Our target was a bacterial protein of the MoaD/ThiS family, a group of small sulfur carriers. The site on it combined a charged patch, a few aromatic side chains and a glycine-rich tail.

The target sequence was: MLIKLKLHAIVADQVGDLHEVQVPTGTDVAGLLAALGIDRDRAGFVLVNGQRRPYNTKLQEEDTVFIIPFLGGG

The starting binder, an antibody Fv, was: VH: QVQLVQSGAEVKKPGASVKVSCKASGYISDFSFNNWMRQAPGQGLEWMGWIDPFDDGTKYADKFQGRVTFTLDTSISTAYMELSRLRSDDTAVYYCARGPQGDGSSLAYWGQGTLVTVSS VL: DVVMTQSPLSLPVTLGQPASISCRSSQSVLYVKGNDLLHWYLQKPGQSPQLLIYKASTRASGVPDRFSGSGSGTDFTLKISRVEAEDVGVYYCMQDLHKPYTFGQGTKLEIK

Predicted starting complex, target first:
């Protein structure tokens, strides 16, 4: 299935400036991050169609995923 | 102000399990992972893993995979670490720790530690 | 695993004198945009670790300005400009970029 991507510039610097990705049907948010080589403790906000979802949320064809890294601390 | 209060010291026999609690008071971001560390007597600190309060997702250090389980009870702001099949070299002080924000990069809040002694 | 190597492991210091602790990582701990995920903790005798410095150079809240951190990539330094009696304990560097998160062996600071 095709997933549309909106990557924050910092994430795009890590994984490439990708606008879409093909993943197997049944892939969840965690599976998408793994396919991109991103650990969740470095991904920050992951929004599926504008809403934050648990990482076991199954993705659908043409879903838009926005990834914003954690940059803060302390 | 944030405080992490852990359950009391425990004495266990080899082969048993132990469950340590870590109760938070005060506000901590729901992006702040619960981390667990241990420190054997006279030795340094060792990271065991974290649990994400957002969806209970876990990461365990490979050394503990298959023996450790992290859980949360968000209704009472409490994290749990359970270590099974205890050995004498699991004798350590166990700590929970959290950052003020999500990425785990600044563990500003630590529990007081829980001594677990494993002896026959 | 990323190995964090501290030097020295034992650091006797005269009160009021400076102290310096080195931490070297076996891999870069630079995340992005100059954010090094390298942190310093002090464990005073009988206490939990307390955060001193995070992201290489930022002092945690309430930490005196005699503590400073520097370095980038693989080589980091914690400095104490004037050692006081309450600075006694074991200092750990820690990285949390790579899993598992790893600590240095510790540097025991004591007053001679």
């Amino acid at each position: 299935m095709l997933i549309k991507l909106k990557l924050h510039a910092i994430v795009a610097d890590q994984v490439g400036d990708l606008h879409e990705v093909q993943v197997p049907t049944g892939t969840d948010v965690a599976g998408l991050l793994a396919a991109l080589g991103i650990d969740r403790d470095r991904a920050g906000f992951v929004l599926v169609n504008g809403q934050r979802r648990p990482y076991n949320t199954k993705l659908q064809e043409e879903d838009t995923v926005f990834i914003i890294p954690f940059l803060g601390g302390g | 102000q944030v405080q992490l209060v852990q359950s009391g010291a425990e004495v266990k026999k080899p082969g048993a399990s132990v469950k340590v609690s870590c109760k938070a008071s005060g506000y901590i971001s729901d992006f702040s992972f619960n981390n667990w560390m241990r420190q054997a007597p006279g030795q340094g600190l060792e990271w065991m893993g974290w649990i994400d309060p957002f969806d209970d997702g876990t990461k365990y250090a490979d050394k503990f995979q298959g023996r450790v389980t992290f859980t949360l009870d968000t209704s009472i702001s409490t994290a749990y670490m359970e270590l099974s099949r205890l050995r004498s070299d699991d004798t350590a002080v166990y700590y929970c720790a959290r950052g003020p924000q999500g990425d785990g990069s600044s563990l500003a809040y630590w529990g007081q530690g829980t001594l677990v002694t494993v002896s026959s | 695993d990323v190995v964090m190597t501290q030097s020295p492991l034992s650091l006797p210091v005269t009160l009021g004198q400076p102290a310096s602790i080195s931490c070297r990582s076996s891999q870069s701990v630079l995340y992005v945009k100059g954010n090094d995920l390298l942190h310093w903790y002090l464990q005073k005798p009988g206490q939990s670790p307390q955060l001193l410095i995070y992201k290489a150079s930022t002092r945690a809240s309430g930490v005196p300005d005699r503590f400073s951190g520097s370095g980038s990539g693989t080589d980091f330094t914690l400095k104490i400009s004037r050692v006081e009696a309450e600075d006694v304990g074991v200092y750990y560097c820690m990285q949390d970029l790579h899993k598992p998160y790893t600590f240095g062996q510790g540097t025991k600071l004591e007053i001679k």

Every structure and binding outcome here was predicted by computation, and none was measured. Binder residues carry HC or LC for heavy or light chain, numbered sequentially along each, and unprefixed residues are the target's. Each round began from the best design so far, the incumbent.

Round one, HC Phe33Val, likely disfavored complex formation and was dropped. This CDR-H1 phenylalanine had rested against the target's Arg40 and Asp41. The variant could not be placed reliably, so we could only infer that valine was too short to stand in for the ring.

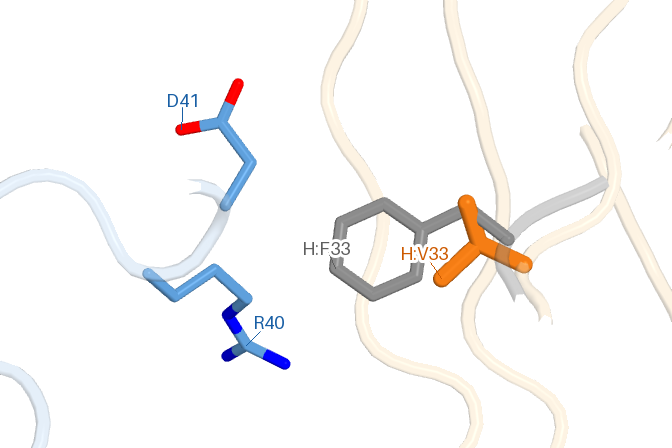
HC Phe33Val is laid onto the earlier pose, with the old side chain gray, the new one orange, and target Arg40 and Asp41 blue. These views use one predicted model apiece and draw its polar contacts as dashes; only those that persist from model to model count as bonds in the text.

Judged against the incumbent, round two's LC Asn35Ile improved predicted binding, and it was carried forward. The asparagine, in CDR-L1, had only grazed Leu71, and isoleucine made no lasting contact with the target. The contacts did not explain the gain.

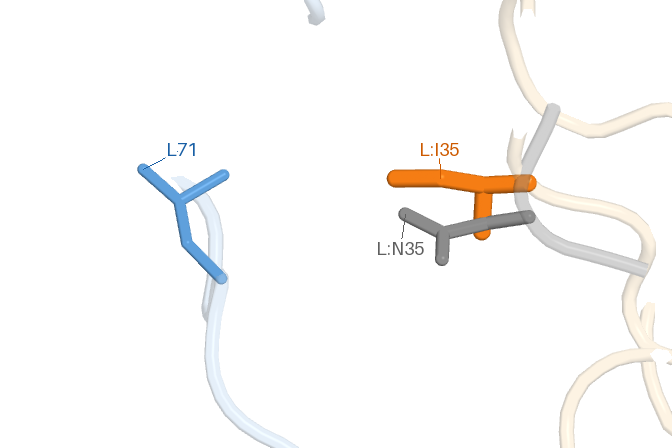
LC Asn35Ile is shown with target Leu71.

For HC Phe31Asn, in round three, predicted affinity declined, and the incumbent stayed. The CDR-H1 ring had lain against Phe45, Arg52 and Phe70. Asparagine still touched both aromatics and hydrogen-bonded to Arg52, which also gained a salt bridge from HC Asp30, but contacts with Pro54, Arg42 and Asp39 were lost elsewhere. Presumably a small polar group suited this aromatic patch less well than a hydrophobic one.

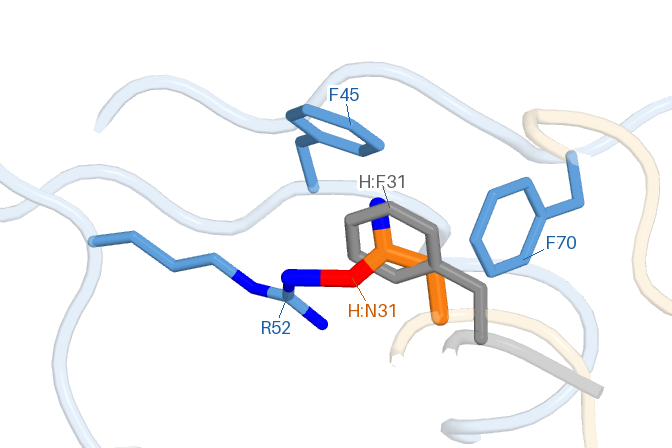
HC Phe31Asn is shown with target Phe45, Arg52 and Phe70.

Round four brought HC Asp55Gln: modelled binding deteriorated, and the mutation was set aside. From CDR-H2, the aspartate had formed a salt bridge with Arg40, touched Pro54 and hydrogen-bonded to the backbone of Tyr55. No dependable pose emerged for the variant, but losing the negative charge beside Arg40 was a plausible cause.

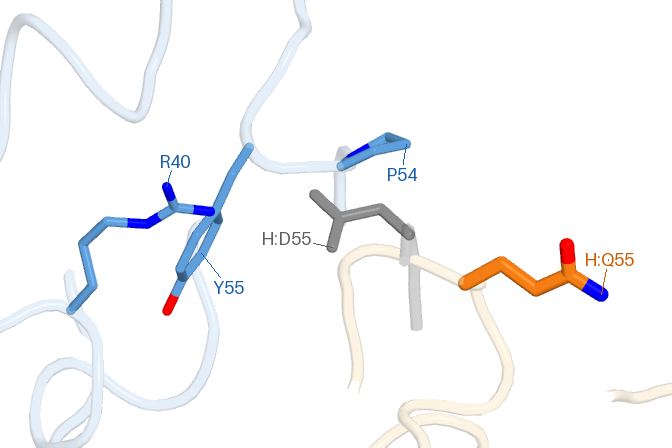
HC Asp55Gln appears with target Arg40, Pro54 and Tyr55.

The thing to know about round five, HC Phe31Leu with HC Gln101Val, was that it strengthened the predicted interaction. Both mutations joined the incumbent. Leucine kept a hydrophobic contact with Phe45, though in this model it no longer reached Arg52 or Phe70. In CDR-H3, glutamine had brushed Phe70, Gly72 and Gly73, while valine brushed Gly72 through Gly74. These contacts offered no clear reason for the gain, and neither mutation could take the credit alone.

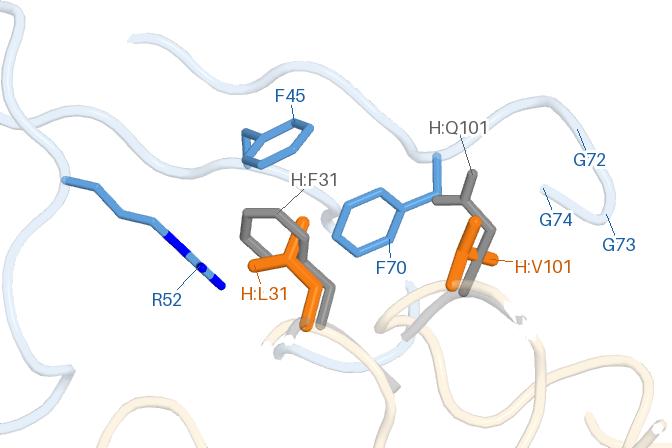
HC Phe31Leu and HC Gln101Val appear with target Phe45, Arg52, Phe70 and Gly72 through Gly74.

Round six, HC Phe54Gln, likely made complex formation less favorable and was not kept. The CDR-H2 ring had spanned Arg52, Arg53, Pro54 and Tyr55, whereas glutamine reached only Tyr55. Its neighbor HC Asp55 also let go of Pro54 and Tyr55. New contacts with Arg52 and Gly74 elsewhere apparently could not replace that broad, flat surface.

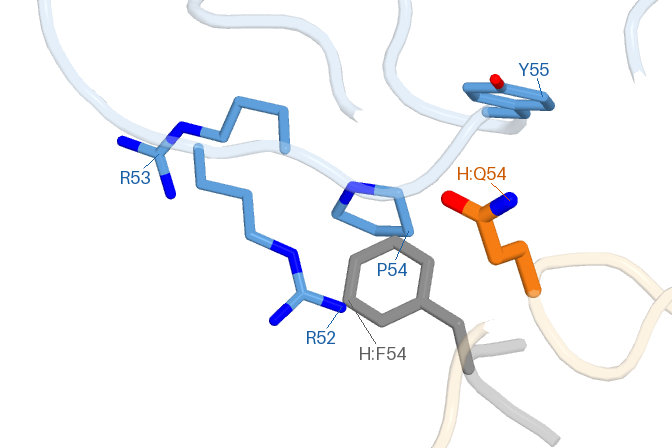
HC Phe54Gln is drawn with target Arg52 through Tyr55.

Compared with the incumbent, round seven's HC Phe54Val and HC Asp103Leu gave greatly diminished predicted binding, and both were discarded. The ring had covered Arg52 through Tyr55, while the CDR-H3 aspartate had touched Phe70 and bonded to Arg42 through its own backbone. The variant had no trustworthy pose, and the loss could not be divided between the mutations.

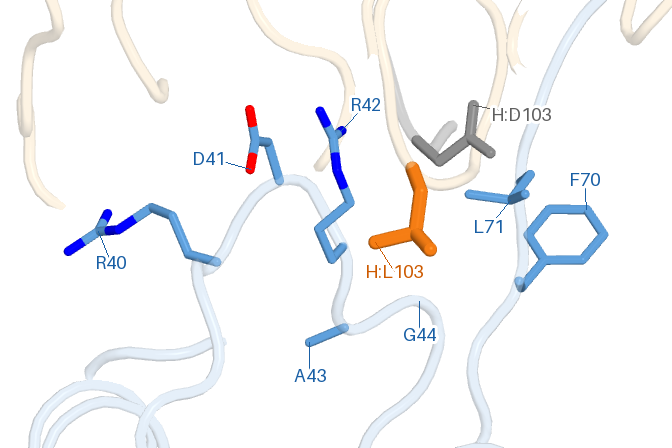
HC Asp103Leu is drawn with target Arg40 through Gly44, Phe70 and Leu71.

In round eight, HC Pro100Thr lowered the expected affinity, so proline stayed. It had sat in CDR-H3 against the terminal Gly74, and threonine found no steady partner. Other residues picked up Gly74 and Phe70, but HC Leu31 lost Phe45, and HC Asp103 lost Arg42 and Phe70. Proline's rigidity may have helped hold the loop in shape.

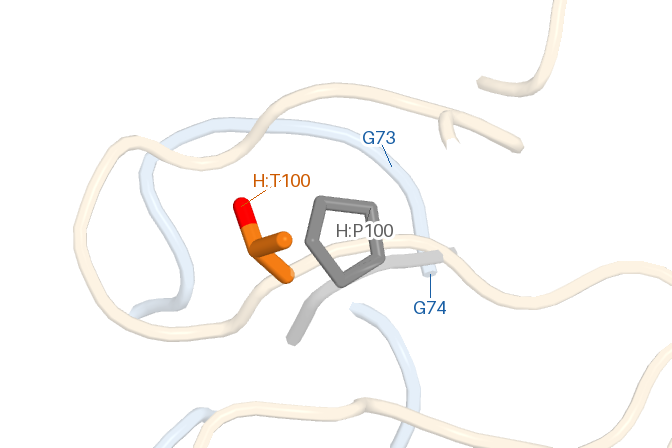
HC Pro100Thr is shown with target Gly73 and Gly74.

Round nine was LC Asp96Gly: computed binding deteriorated sharply, and the incumbent stood. This CDR-L3 aspartate had held Arg42 by both a backbone hydrogen bond and a salt bridge. Glycine kept only the backbone bond, and HC Asp103 lost its own bond to Arg42. That pointed to the carboxylate as the important part, although glycine's flexibility may have added to the cost.

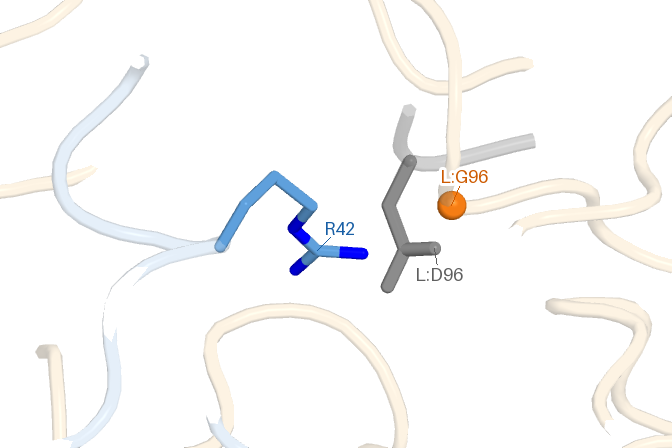
LC Asp96Gly is shown with target Arg42.

What mattered about round ten, HC Val101Arg with HC Ser105Gly, was that it weakened the modelled interaction, so neither was retained. Arginine skimmed Phe70 where valine had skimmed the tail, and glycine, like serine before it, scarcely met Arg42. LC Val32 gained contact with Gln14, but hydrogen bonds from HC Asp103 to Arg42 and LC Lys55 to Gly72 disappeared. Either added positive charge near an arginine-rich site or a looser CDR-H3 could have been responsible.

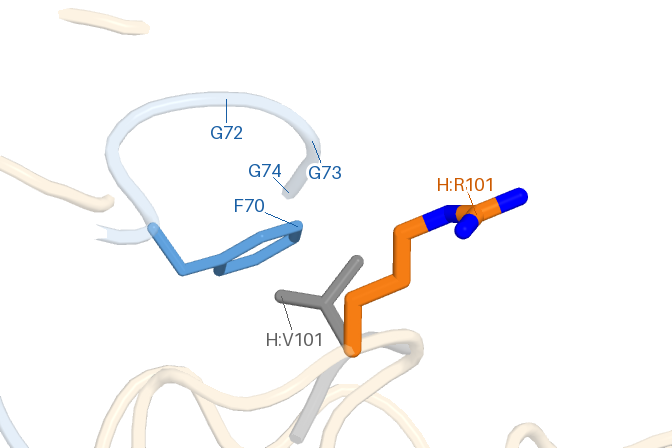
HC Val101Arg appears with target Phe70 and Gly72 through Gly74.

Round eleven, LC Val32Ser, likely favored complex formation, and it entered the incumbent. Serine preserved the contact that this CDR-L1 valine had made with Ile10 and added a hydrogen bond to Asp13. Next door, the backbone of LC Tyr31 gained a bond to Gln14. A small hydroxyl-bearing side chain seemed to suit this partly polar face of the target's helix.

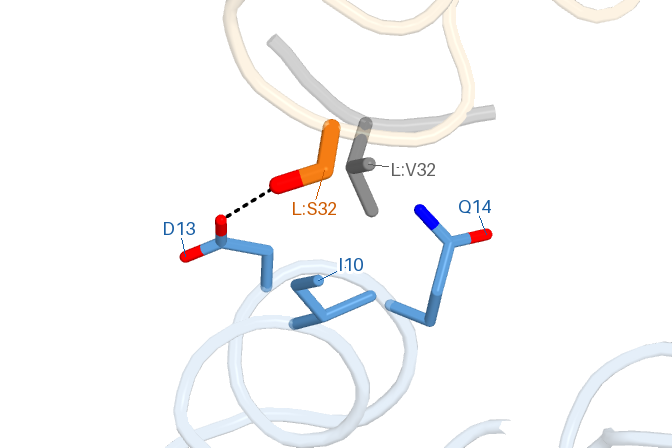
LC Val32Ser appears with target Ile10, Asp13 and Gln14.

Set against that incumbent, round twelve's LC Asp96Trp gave far poorer predicted binding and was dropped. Like glycine, tryptophan kept the backbone bond to Arg42 and forfeited the salt bridge. Some contacts formed elsewhere, but LC Tyr31 lost its bond to Arg42, and LC Lys99 no longer nestled against Asp39 and Asp41. With both a tiny and a bulky replacement faring badly, the missing charge was the simplest explanation.

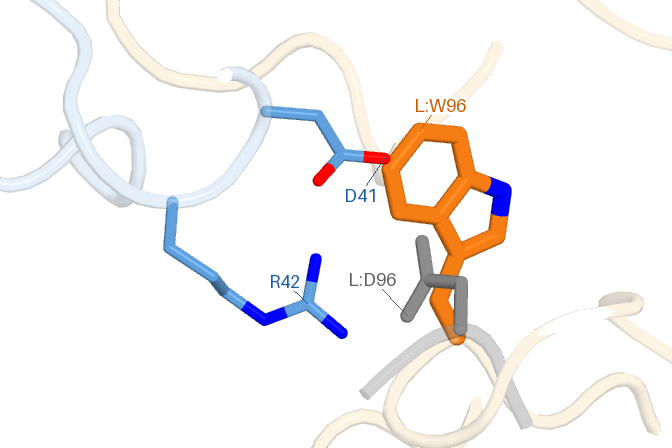
LC Asp96Trp is drawn with target Asp41 and Arg42.

For LC Leu97Tyr, in round thirteen, predicted affinity fell steeply, and leucine remained. It had leaned on Arg42 from CDR-L3. Tyrosine did so too, even adding a backbone hydrogen bond, but the whole binder shifted. HC Phe33 left Arg40 and Asp41 for Phe45, HC Trp50 lost Arg40, and HC Asp52 paired with Arg52. The larger ring probably could not fit the original arrangement.

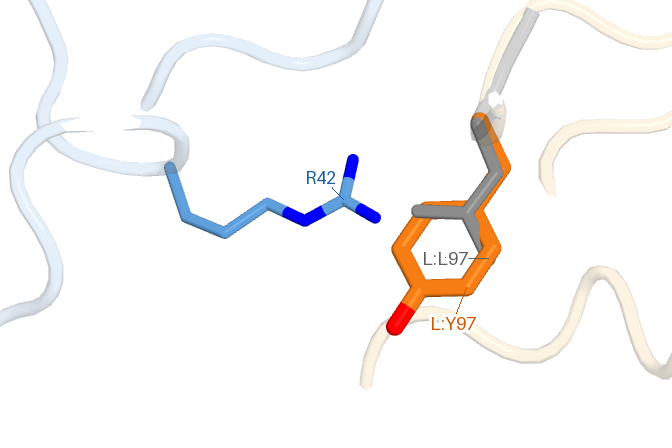
LC Leu97Tyr is drawn with target Arg42, the old binder laid onto the new pose.

Round fourteen paired HC Phe54Trp with HC Ser106Phe: modelled binding became much worse, and neither went forward. Tryptophan covered Arg52 through Tyr55 as before and added a hydrogen bond to the Arg53 backbone. In CDR-H3, serine had grazed Gly73 and Gly74, and phenylalanine grazed Gly72. The contacts did not account for so large a loss, and neither mutation was tested alone.

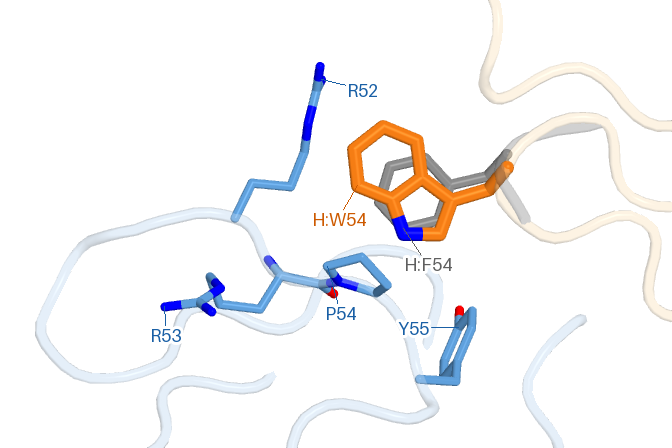
HC Phe54Trp is shown with target Arg52 through Tyr55.

The thing to know about round fifteen, LC Tyr31Val with LC Tyr101Phe, was that it greatly weakened the predicted interaction. Both tyrosines stayed. LC Tyr31 had touched Ile10, Gln14 and Arg42, hydrogen-bonding with the latter two, and valine kept only Ile10. LC Tyr101 had bonded to Asp41 and Arg42 from CDR-L3, whereas phenylalanine, lacking the hydroxyl, touched Gly72. The binder moved, losing aromatic contacts with Arg40 and Asp41, which suggested that one or both tyrosines helped fix its orientation.

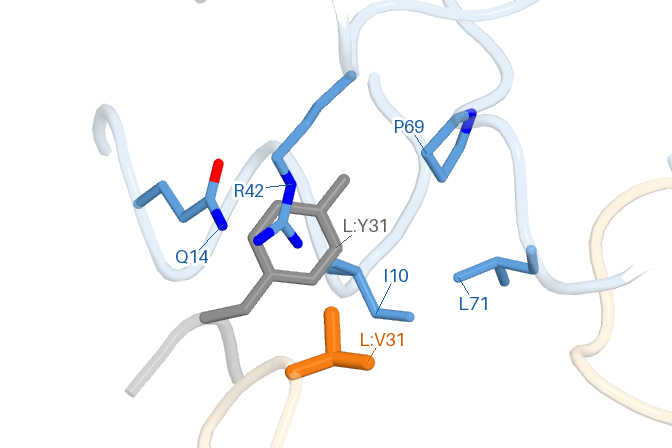
LC Tyr31Val is shown with target Ile10, Gln14, Arg42, Pro69 and Leu71.

Round sixteen, HC Asp55Leu, was predicted to disfavor complex formation strongly and was discarded. Leucine still met Pro54 but could make neither the salt bridge to Arg40 nor the hydrogen bond to Tyr55. Again the binder shifted, taking HC Phe33 and HC Trp50 off Arg40. Together with the glutamine variant, this implied that the position needed a short, acidic side chain.

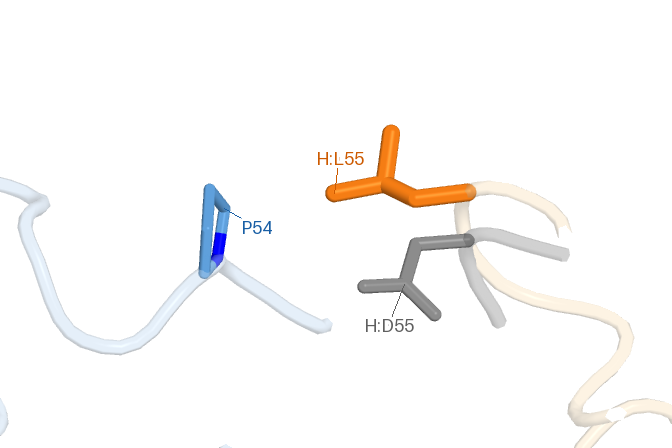
HC Asp55Leu appears with target Pro54, the old binder laid onto the new pose.

The best design overall was therefore the one from round eleven, carrying HC Phe31Leu, HC Gln101Val, LC Val32Ser and LC Asn35Ile. Its predicted binding was far better than the start's, with moderate confidence in the modelled interface.

Its sequence was: VH: QVQLVQSGAEVKKPGASVKVSCKASGYISDLSFNNWMRQAPGQGLEWMGWIDPFDDGTKYADKFQGRVTFTLDTSISTAYMELSRLRSDDTAVYYCARGPVGDGSSLAYWGQGTLVTVSS VL: DVVMTQSPLSLPVTLGQPASISCRSSQSVLYSKGIDLLHWYLQKPGQSPQLLIYKASTRASGVPDRFSGSGSGTDFTLKISRVEAEDVGVYYCMQDLHKPYTFGQGTKLEIK

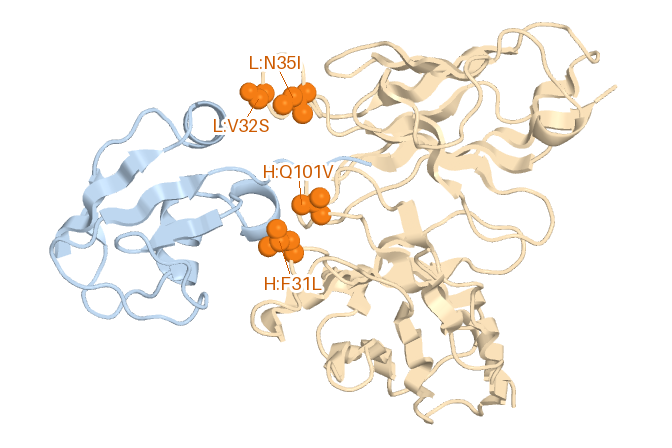
The whole complex shows the target in pale blue and the binder in pale orange, with side chains that differ from the start as orange spheres.

So what did this target want from a binder? Above all, the predictions favored matching the charges from Asp39 to Arg42: HC Asp52 and HC Asp55 for Arg40, LC Asp96 for Arg42, and LC Lys99 for Asp39 and Asp41. Around those salt bridges, the preferred design placed aromatic rings at HC Phe33 and HC Trp50, hydrogen-bonding tyrosines at LC Tyr31 and LC Tyr101, and a modest hydrophobe at LC Leu97.

Farther out, the predictions favored phenylalanine at HC 54 across Arg52 through Tyr55, a hydrophobic residue at HC 31 against Phe45, proline at HC 100, and a small polar side chain at LC 32 facing Asp13. They argued against neutralizing HC Asp55 or LC Asp96, shrinking HC Phe33 or HC Phe54, and putting a bulky ring at LC 97, where an extra hydrogen bond came with the loss of the packing around Arg40.